Mutations in a minibinder against a phasin family protein from Rhodospirillales

Target phasin sequence: MPDVKAKKALRDGLYKCFEEMVQKAMMPDIPIPQRQALLNRSQELRAQWVELEAARFNNAAAGLSAAQTRILDSVTDLRQATNDLEDAVKIAEKATKVFGLLDKLLKKAAKFAAPVI

Starting binder sequence: MKRQKLSRKFIFESVIEAIRLVIDRQGMYSPASVREFRSVVKAGKNLDDPKNIRKIKKYLRKLLKKVPDDPENKRNRKILKMAIELLDEL

Here is the predicted structure of the unmutated complex.
């Protein structure tokens, strides 16, 4: 079984990676195409981070499993919109769906005395 | 501004990504927090209107006050400040 400390370290490391990419995308000395690539890459890594966050509740209850699936599907849609070059407003609107699903997941986890992972 | 040309789209996309970093770290997924984020997204639909730029800046400053001033959040706070500076280019 995966080590709880190793999974936390992976989640923390992944967050730091996409955090750094967002910061670099805002630096004026980096050419615009590279800044855009950094933003796109950060969204890909954030999607993986959301998957890890959803998965740490995987063992709690069957209802959490369904919420995880809906989150993963919505993250896939968000990544596709980014790859399809949809405008930033449309991408942000799709992100609000992911946030709402994460809120529902966290509320369900609270009902089951969320596992310490 | 010309060749450096950060488009309105790129600036707003960068600002949105900065906000998402904070939302994800702080767990700001409540309906009230989502409504605030949605209001910012709506303001981004027309960045030619300076009222919308001011609304987004106000939201970013509000986030900056909510993010703890400690070493673990240092980069998030810097990114929020950089996002505010990017909006000053509009």
């Amino acid at each position: 079984m995966p080590d709880v400390k190793a999974k936390k370290a992976l989640r923390d490391g992944l967050y730091k990676c996409f955090e750094e990419m967002v910061q670099k995308a805002m630096m004026p000395d980096i050419p615009i195409p590279q800044r855009q690539a950094l933003l796109n890459r950060s969204q890909e890594l954030r999607a993986q981070w959301v998957e890890l966050e959803a998965a740490r509740f995987n063992n709690a209850a069957a209802g959490l499993s369904a919420a995880q699936t809906r989150i993963l599907d919505s993250v896939t849609d968000l990544r596709q919109a980014t790859n399809d070059l949809e405008d930033a407003v449309k991408i942000a609107e799709k992100a609000t769906k992911v946030f709402g699903l994460l809120d529902k997941l966290l509320k369900k986890a609270a009902k089951f005395a969320a596992p310490v992972i | 501004m010309k060749r450096q040309k950060l488009s309105r789209k790129f600036i707003f996309e960068s600002v949105i990504e900065a906000i998402r970093l904070v939302i994800d770290r702080q767990g700001m997924y409540s309906p009230a927090s989502v409504r605030e984020f949605r209001s910012v997204v709506k303001a981004g639909k027309n960045l030619d209107d300076p009222k919308n730029i001011r609304k987004i800046k106000k939201y970013l400053r509000k986030l900056l006050k909510k993010v703890p001033d400690d070493p673990e959040n240092k980069r998030n706070r810097k990114i929020l400040k950089m996002a505010i500076e990017l909006l000053d280019e509009l």

All structures and binding effects described here were predicted by computation, and none was measured.

1. Q4L+E13V+V15A came out far behind the starting design in the prediction. In the binder's first helix, Glu13 had hydrogen-bonded to target Gln36 and Val15 had grazed target Met26, while loop residue Gln4 had brushed target Ile32. The variant could not be placed reliably on the target. Valine cannot make the Glu13 hydrogen bond, which may have contributed, but no mutation was isolated.

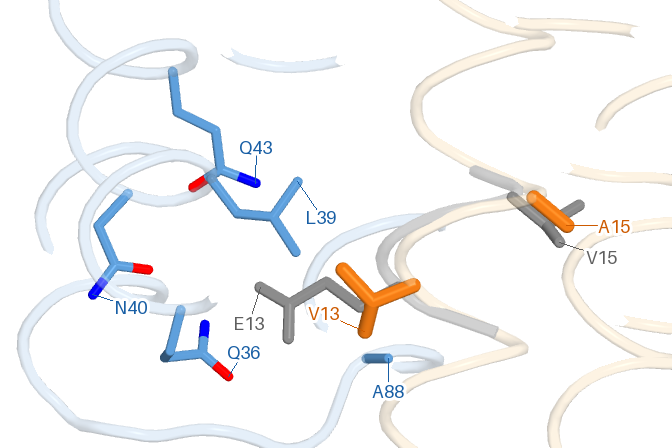
E13V and V15A overlaid on the earlier pose near target Gln36, Leu39, Asn40 and Gln43, with old side chains gray, new ones orange and target residues blue. Dashes in these pictures mark polar contacts in a single prediction; only those that persist from model to model count as bonds in the text.

2. F10M+K78Y greatly reduced predicted binding. Phe10, in binder helix 1, had rested against target Arg35, Gln36 and Leu39, and methionine no longer reached Leu39. Tyr78 in helix 4 made only glancing contacts. The binder shifted, and its Asn76 lost hydrogen bonds to target Tyr15 and Glu19. A flexible side chain at position 10 may have seated the helix less well than an aromatic ring.

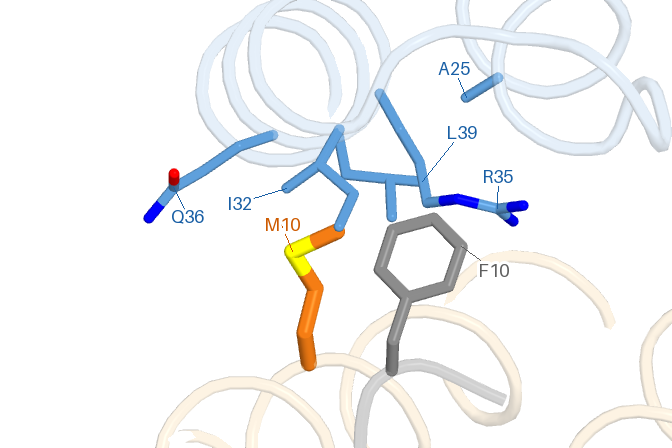
F10M beside target Ala25, Ile32, Arg35, Gln36 and Leu39.

3. With R20M+L21H, predicted binding was sharply reduced. In helix 1, binder Leu21 had lain against target Tyr15, Phe18, Glu19 and Val22, and binder Arg20 against the like-charged target Arg46. Although that charge pairing was removed, no dependable complex emerged. Polar histidine plausibly suited the largely hydrophobic patch poorly, though losing Arg20 may also have mattered.

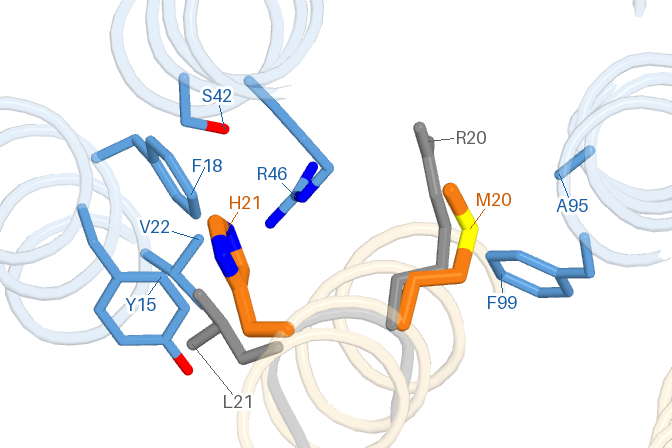
R20M and L21H superimposed on the earlier pose, with target Tyr15, Phe18, Val22 and Arg46.

4. R20Y+A83E also fell far behind in the prediction. Binder Arg20 had touched target Arg46, and Ala83 in helix 4 had just reached target Met26. The variant's placement was too uncertain to assign new contacts. Either a bulky ring beside Arg46 or a charge near the nonpolar methionine could have been responsible.

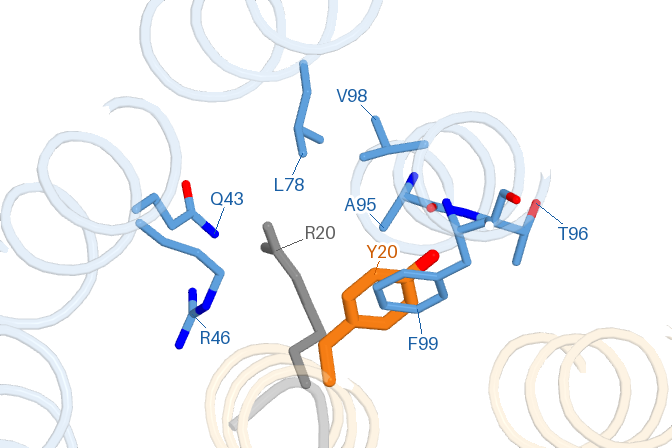
R20Y overlaid on the earlier pose, with target residues including Gln43, Arg46 and Phe99.

5. Predicted binding was strongly reduced by I16V+F37I. Neither binder position, 16 in helix 1 or 37 in helix 2, had a persistent target contact before or after mutation, yet the binder moved on the target. The contacts did not explain the result.

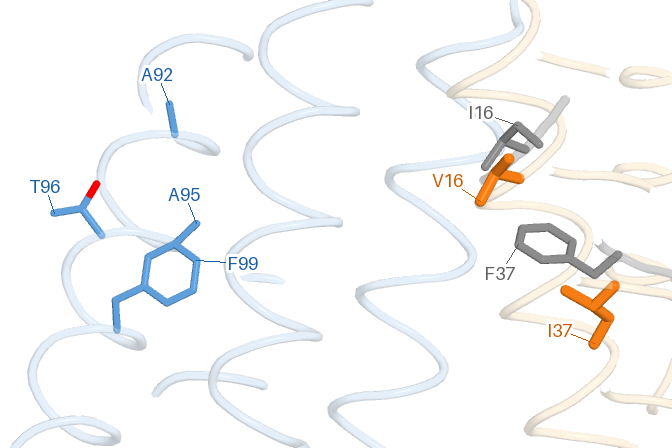
I16V and F37I, with target Ala92, Ala95, Thr96 and Phe99.

6. F37R came out ahead in the prediction and became the baseline. Like phenylalanine, the arginine had no lasting contact with the target. Elsewhere, binder Glu17 gained packing against target Arg46 and binder Met82 against target Gln23, while binder Ile79 lost its contact with target Met26. The benefit was presumably indirect. It also suggested that removing the Phe37 ring did not by itself account for variant 5.

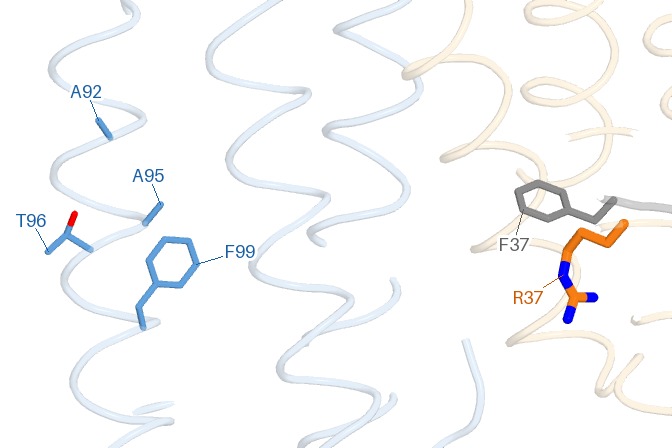
F37R, with target Ala92, Ala95, Thr96 and Phe99.

7. S14A+L21I+R25K improved predicted binding, and all three helix 1 mutations were carried forward. Binder Ala14 settled against target Leu39, which serine had only skimmed, consistent with a nonpolar side chain suiting that surface. Ile21 retained leucine's contacts with target Tyr15, Phe18, Glu19 and Val22, and Lys25 stayed against Tyr15. Binder Glu17 also gained a hydrogen bond to target Ser42, and binder Phe10 reached target Ala25. The gain could not be assigned to one mutation.

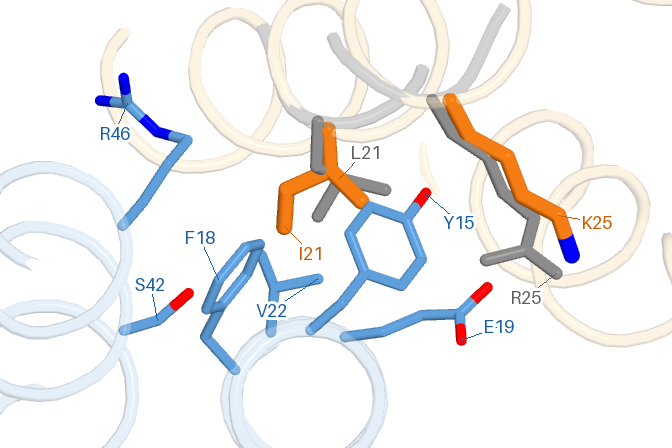
L21I and R25K near target Tyr15, Phe18, Glu19 and Val22.

8. A32E left predicted binding essentially unchanged and was not retained. Neither residue at this site in binder helix 2 engaged the target steadily, so the added charge probably lay too far from the interface to matter.

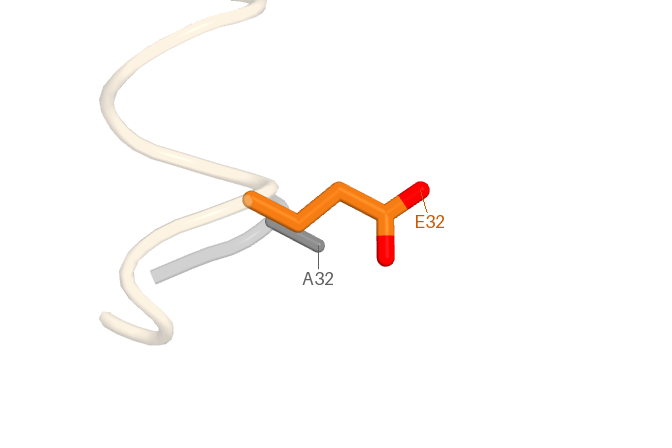
A32E, with no target residue near enough to be drawn.

9. Q4V finished about level with the baseline in the prediction and was not kept. In the binder's opening loop, Gln4 had leaned on target Ile32, which the shorter valine only grazed. Binder Leu6 lost its Ile32 contact as well, suggesting that this packing contributed little.

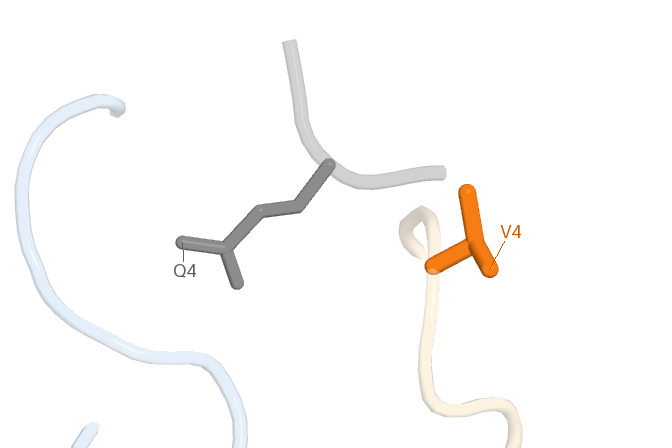
Q4V, with the old binder overlaid on the new pose and no target residue close enough to be drawn.

10. I79Y greatly reduced predicted binding. Ile79, in binder helix 4, had fitted against target Val22, Gln23 and Met26, whereas tyrosine kept only Gln23. Binder Glu17 also lost its hydrogen bond to target Ser42 and its packing against target Arg46. New salt bridges from binder Asp24 and Lys25 to target Arg46 and Glu19, respectively, did not compensate. The larger, flat ring probably fitted this hydrophobic site poorly and disturbed helix 1 in turn.

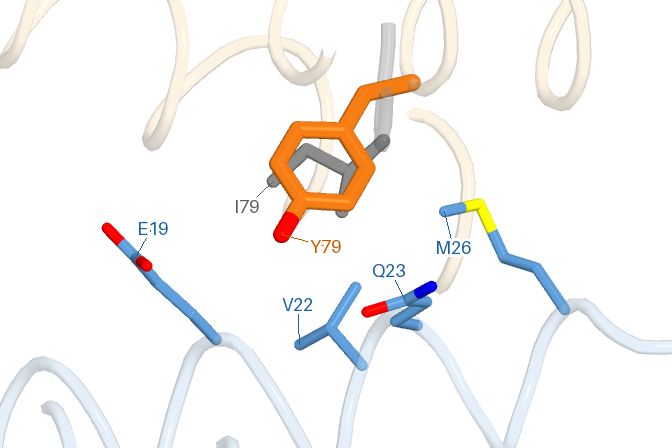
I79Y beside target Glu19, Val22, Gln23 and Met26.

11. For A14L+R75M, predicted binding was roughly unchanged, and the baseline stood. Binder Leu14 kept target Leu39 and added Ala25 and Met26, but binder Phe10 lost Ala25 and binder Ile79 lost Met26. In helix 4, Met75 stayed against target Glu19 and Gln23, without arginine's contact with Glu20 or hydrogen bond to Gln23. Both mutations may have been neutral, or their effects may have cancelled.

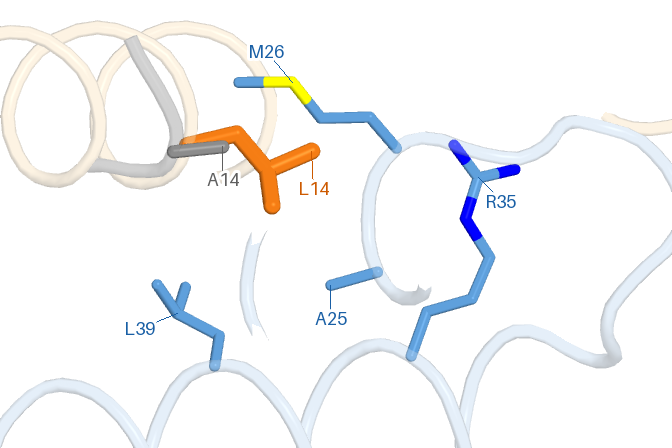
A14L among target Ala25, Met26, Arg35 and Leu39.

12. F10V came out far behind in the prediction. The binder's Phe10 ring had spanned target Ala25, Arg35, Gln36 and Leu39, and with valine no reliable binding position was found. This single mutation isolated the importance of Phe10. Valine is hydrophobic too, but was probably too short to cover the same surface.

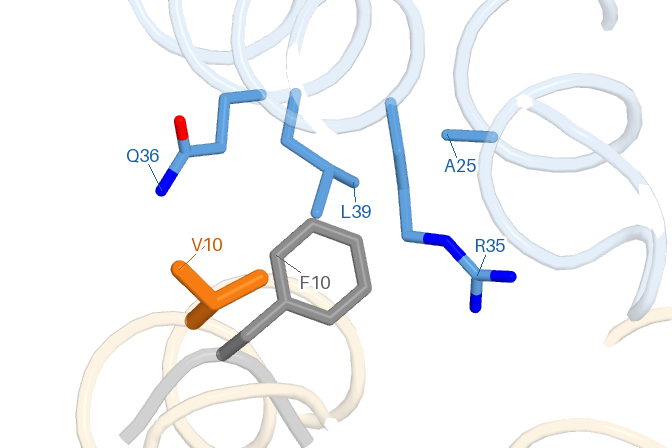
F10V with target Ala25, Arg35, Gln36 and Leu39.

13. K5P+E17D+R75K produced a large reduction in predicted binding. Binder Glu17 had contacted target Val22, Leu39, Ser42 and Gln43 and formed a salt bridge with Arg46. Aspartate, one methylene shorter, kept only Val22 and the hydrogen bond to Ser42. Binder Lys75 lost arginine's contacts with target Glu19 and Glu20 and its hydrogen bond to Gln23, while loop position 5 still just brushed target Ile32. Both charges were conserved at 17 and 75, so reach and shape may have mattered, although an effect of proline could not be excluded.

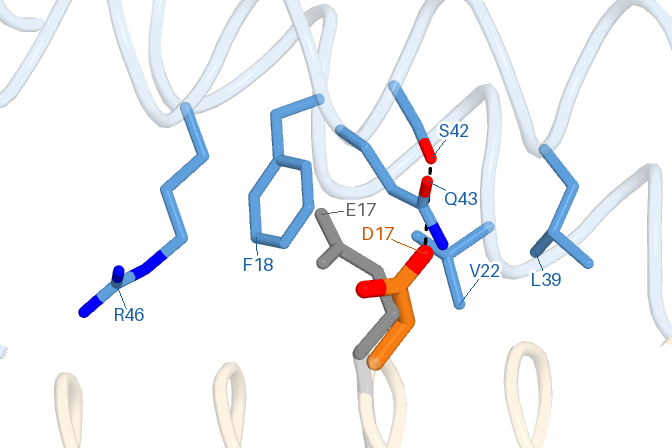
E17D among target Val22, Leu39, Ser42, Gln43 and Arg46.

14. L86M made no appreciable difference to predicted binding and was not adopted. Both side chains lay against target Met26 from binder helix 4, so either nonpolar shape appeared adequate.

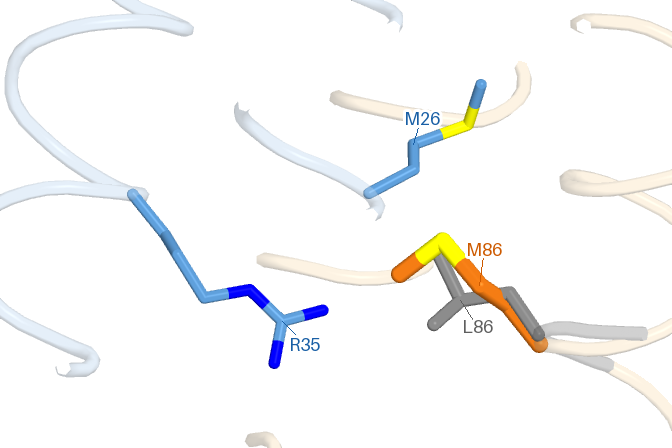
L86M with target Met26 and Arg35.

15. E13Q+N76A came out ahead in the prediction and became the baseline. Binder Glu13 had by then only skimmed target Leu39 and Gln43. Glutamine pressed against both and hydrogen-bonded to target Gln36, Asn40 and Gln43, plausibly because its amide can both donate and accept hydrogen bonds. In helix 4, Ala76 gave up asparagine's hydrogen bonds to target Tyr15 and Glu19. Binder Ile21 lost Tyr15, while binder Asp24 gained that contact and a salt bridge to target Arg46. Neither mutation was tested alone.

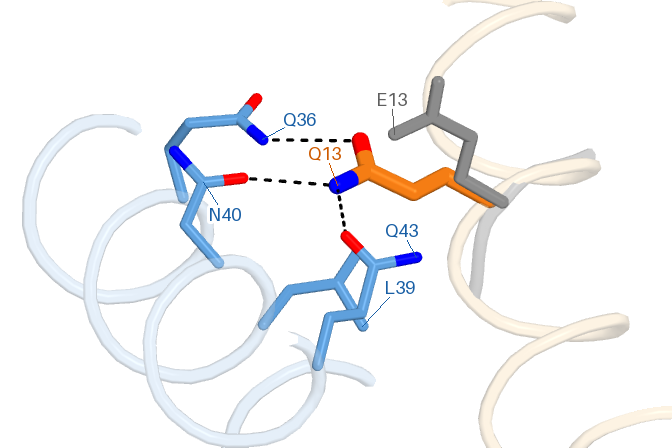
E13Q beside target Gln36, Leu39, Asn40 and Gln43.

16. F10L+A14R+A76N left predicted binding much reduced, and the baseline stayed. Binder Phe10 had covered target Ala25, Arg35, Gln36 and Leu39, and binder Ala14 had met target Met26 and Leu39. The variant had no trustworthy placement. Because Asn76 had been present in earlier baselines, the likelier causes were the lost ring and a long, charged arginine facing nonpolar residues.

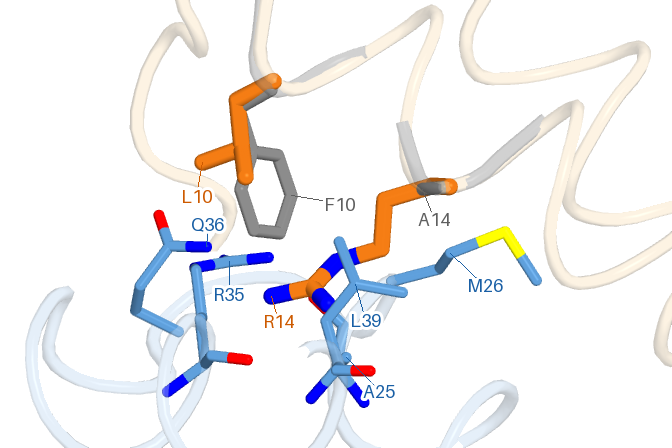
F10L and A14R overlaid on the earlier pose, with target Ala25, Met26, Arg35, Gln36 and Leu39.

The best design was variant 15, which carried E13Q+S14A+L21I+R25K+F37R+N76A. It came out far ahead of the starting design in the prediction, with a confidently modelled interface.

Final binder sequence: MKRQKLSRKFIFQAVIEAIRIVIDKQGMYSPASVRERRSVVKAGKNLDDPKNIRKIKKYLRKLLKKVPDDPENKRARKILKMAIELLDEL

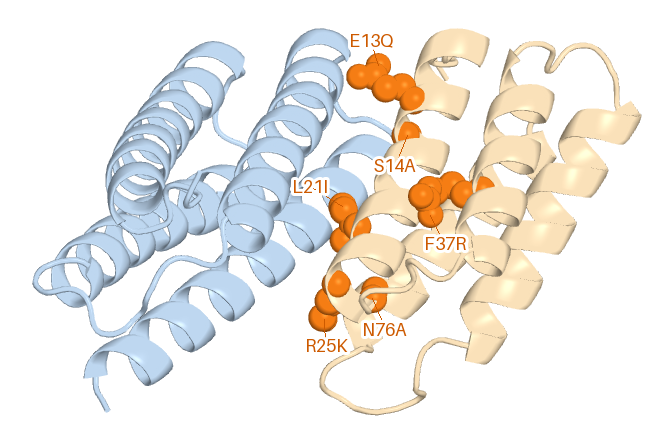
The whole final complex, with the target pale blue, the binder pale orange and side chains that differ from the start shown as orange spheres.

Against this target, the predictions favored an interface carried by binder helices 1 and 4. The clearest preferences were for an aromatic ring at position 10, over target Ala25, Arg35, Gln36 and Leu39, and for branched, aliphatic isoleucine rather than tyrosine at 79, beside target Gln23 and Met26. Nonpolar residues also suited position 14 against target Leu39, position 21 against target Phe18 and Val22, and positions 82 and 86 around target Met26.

Among polar residues, the favored design had an amide at 13 facing target Gln36, Asn40 and Gln43, and a long acidic side chain at 17 reaching target Ser42 and Arg46. Binder Asp24 paired with target Arg46, while binder Lys25 and Arg75 faced target Glu19. Support for these choices came from combined mutations and the modelled contacts, whereas arginine at 37 helped on its own without a stable target contact. The predictions argued against valine at 10 and tyrosine at 79 and, less certainly because other mutations accompanied them, against other nonaromatic residues at 10, valine at 13, aspartate at 17, replacement of Arg20, histidine at 21, and charges at 14 or 83.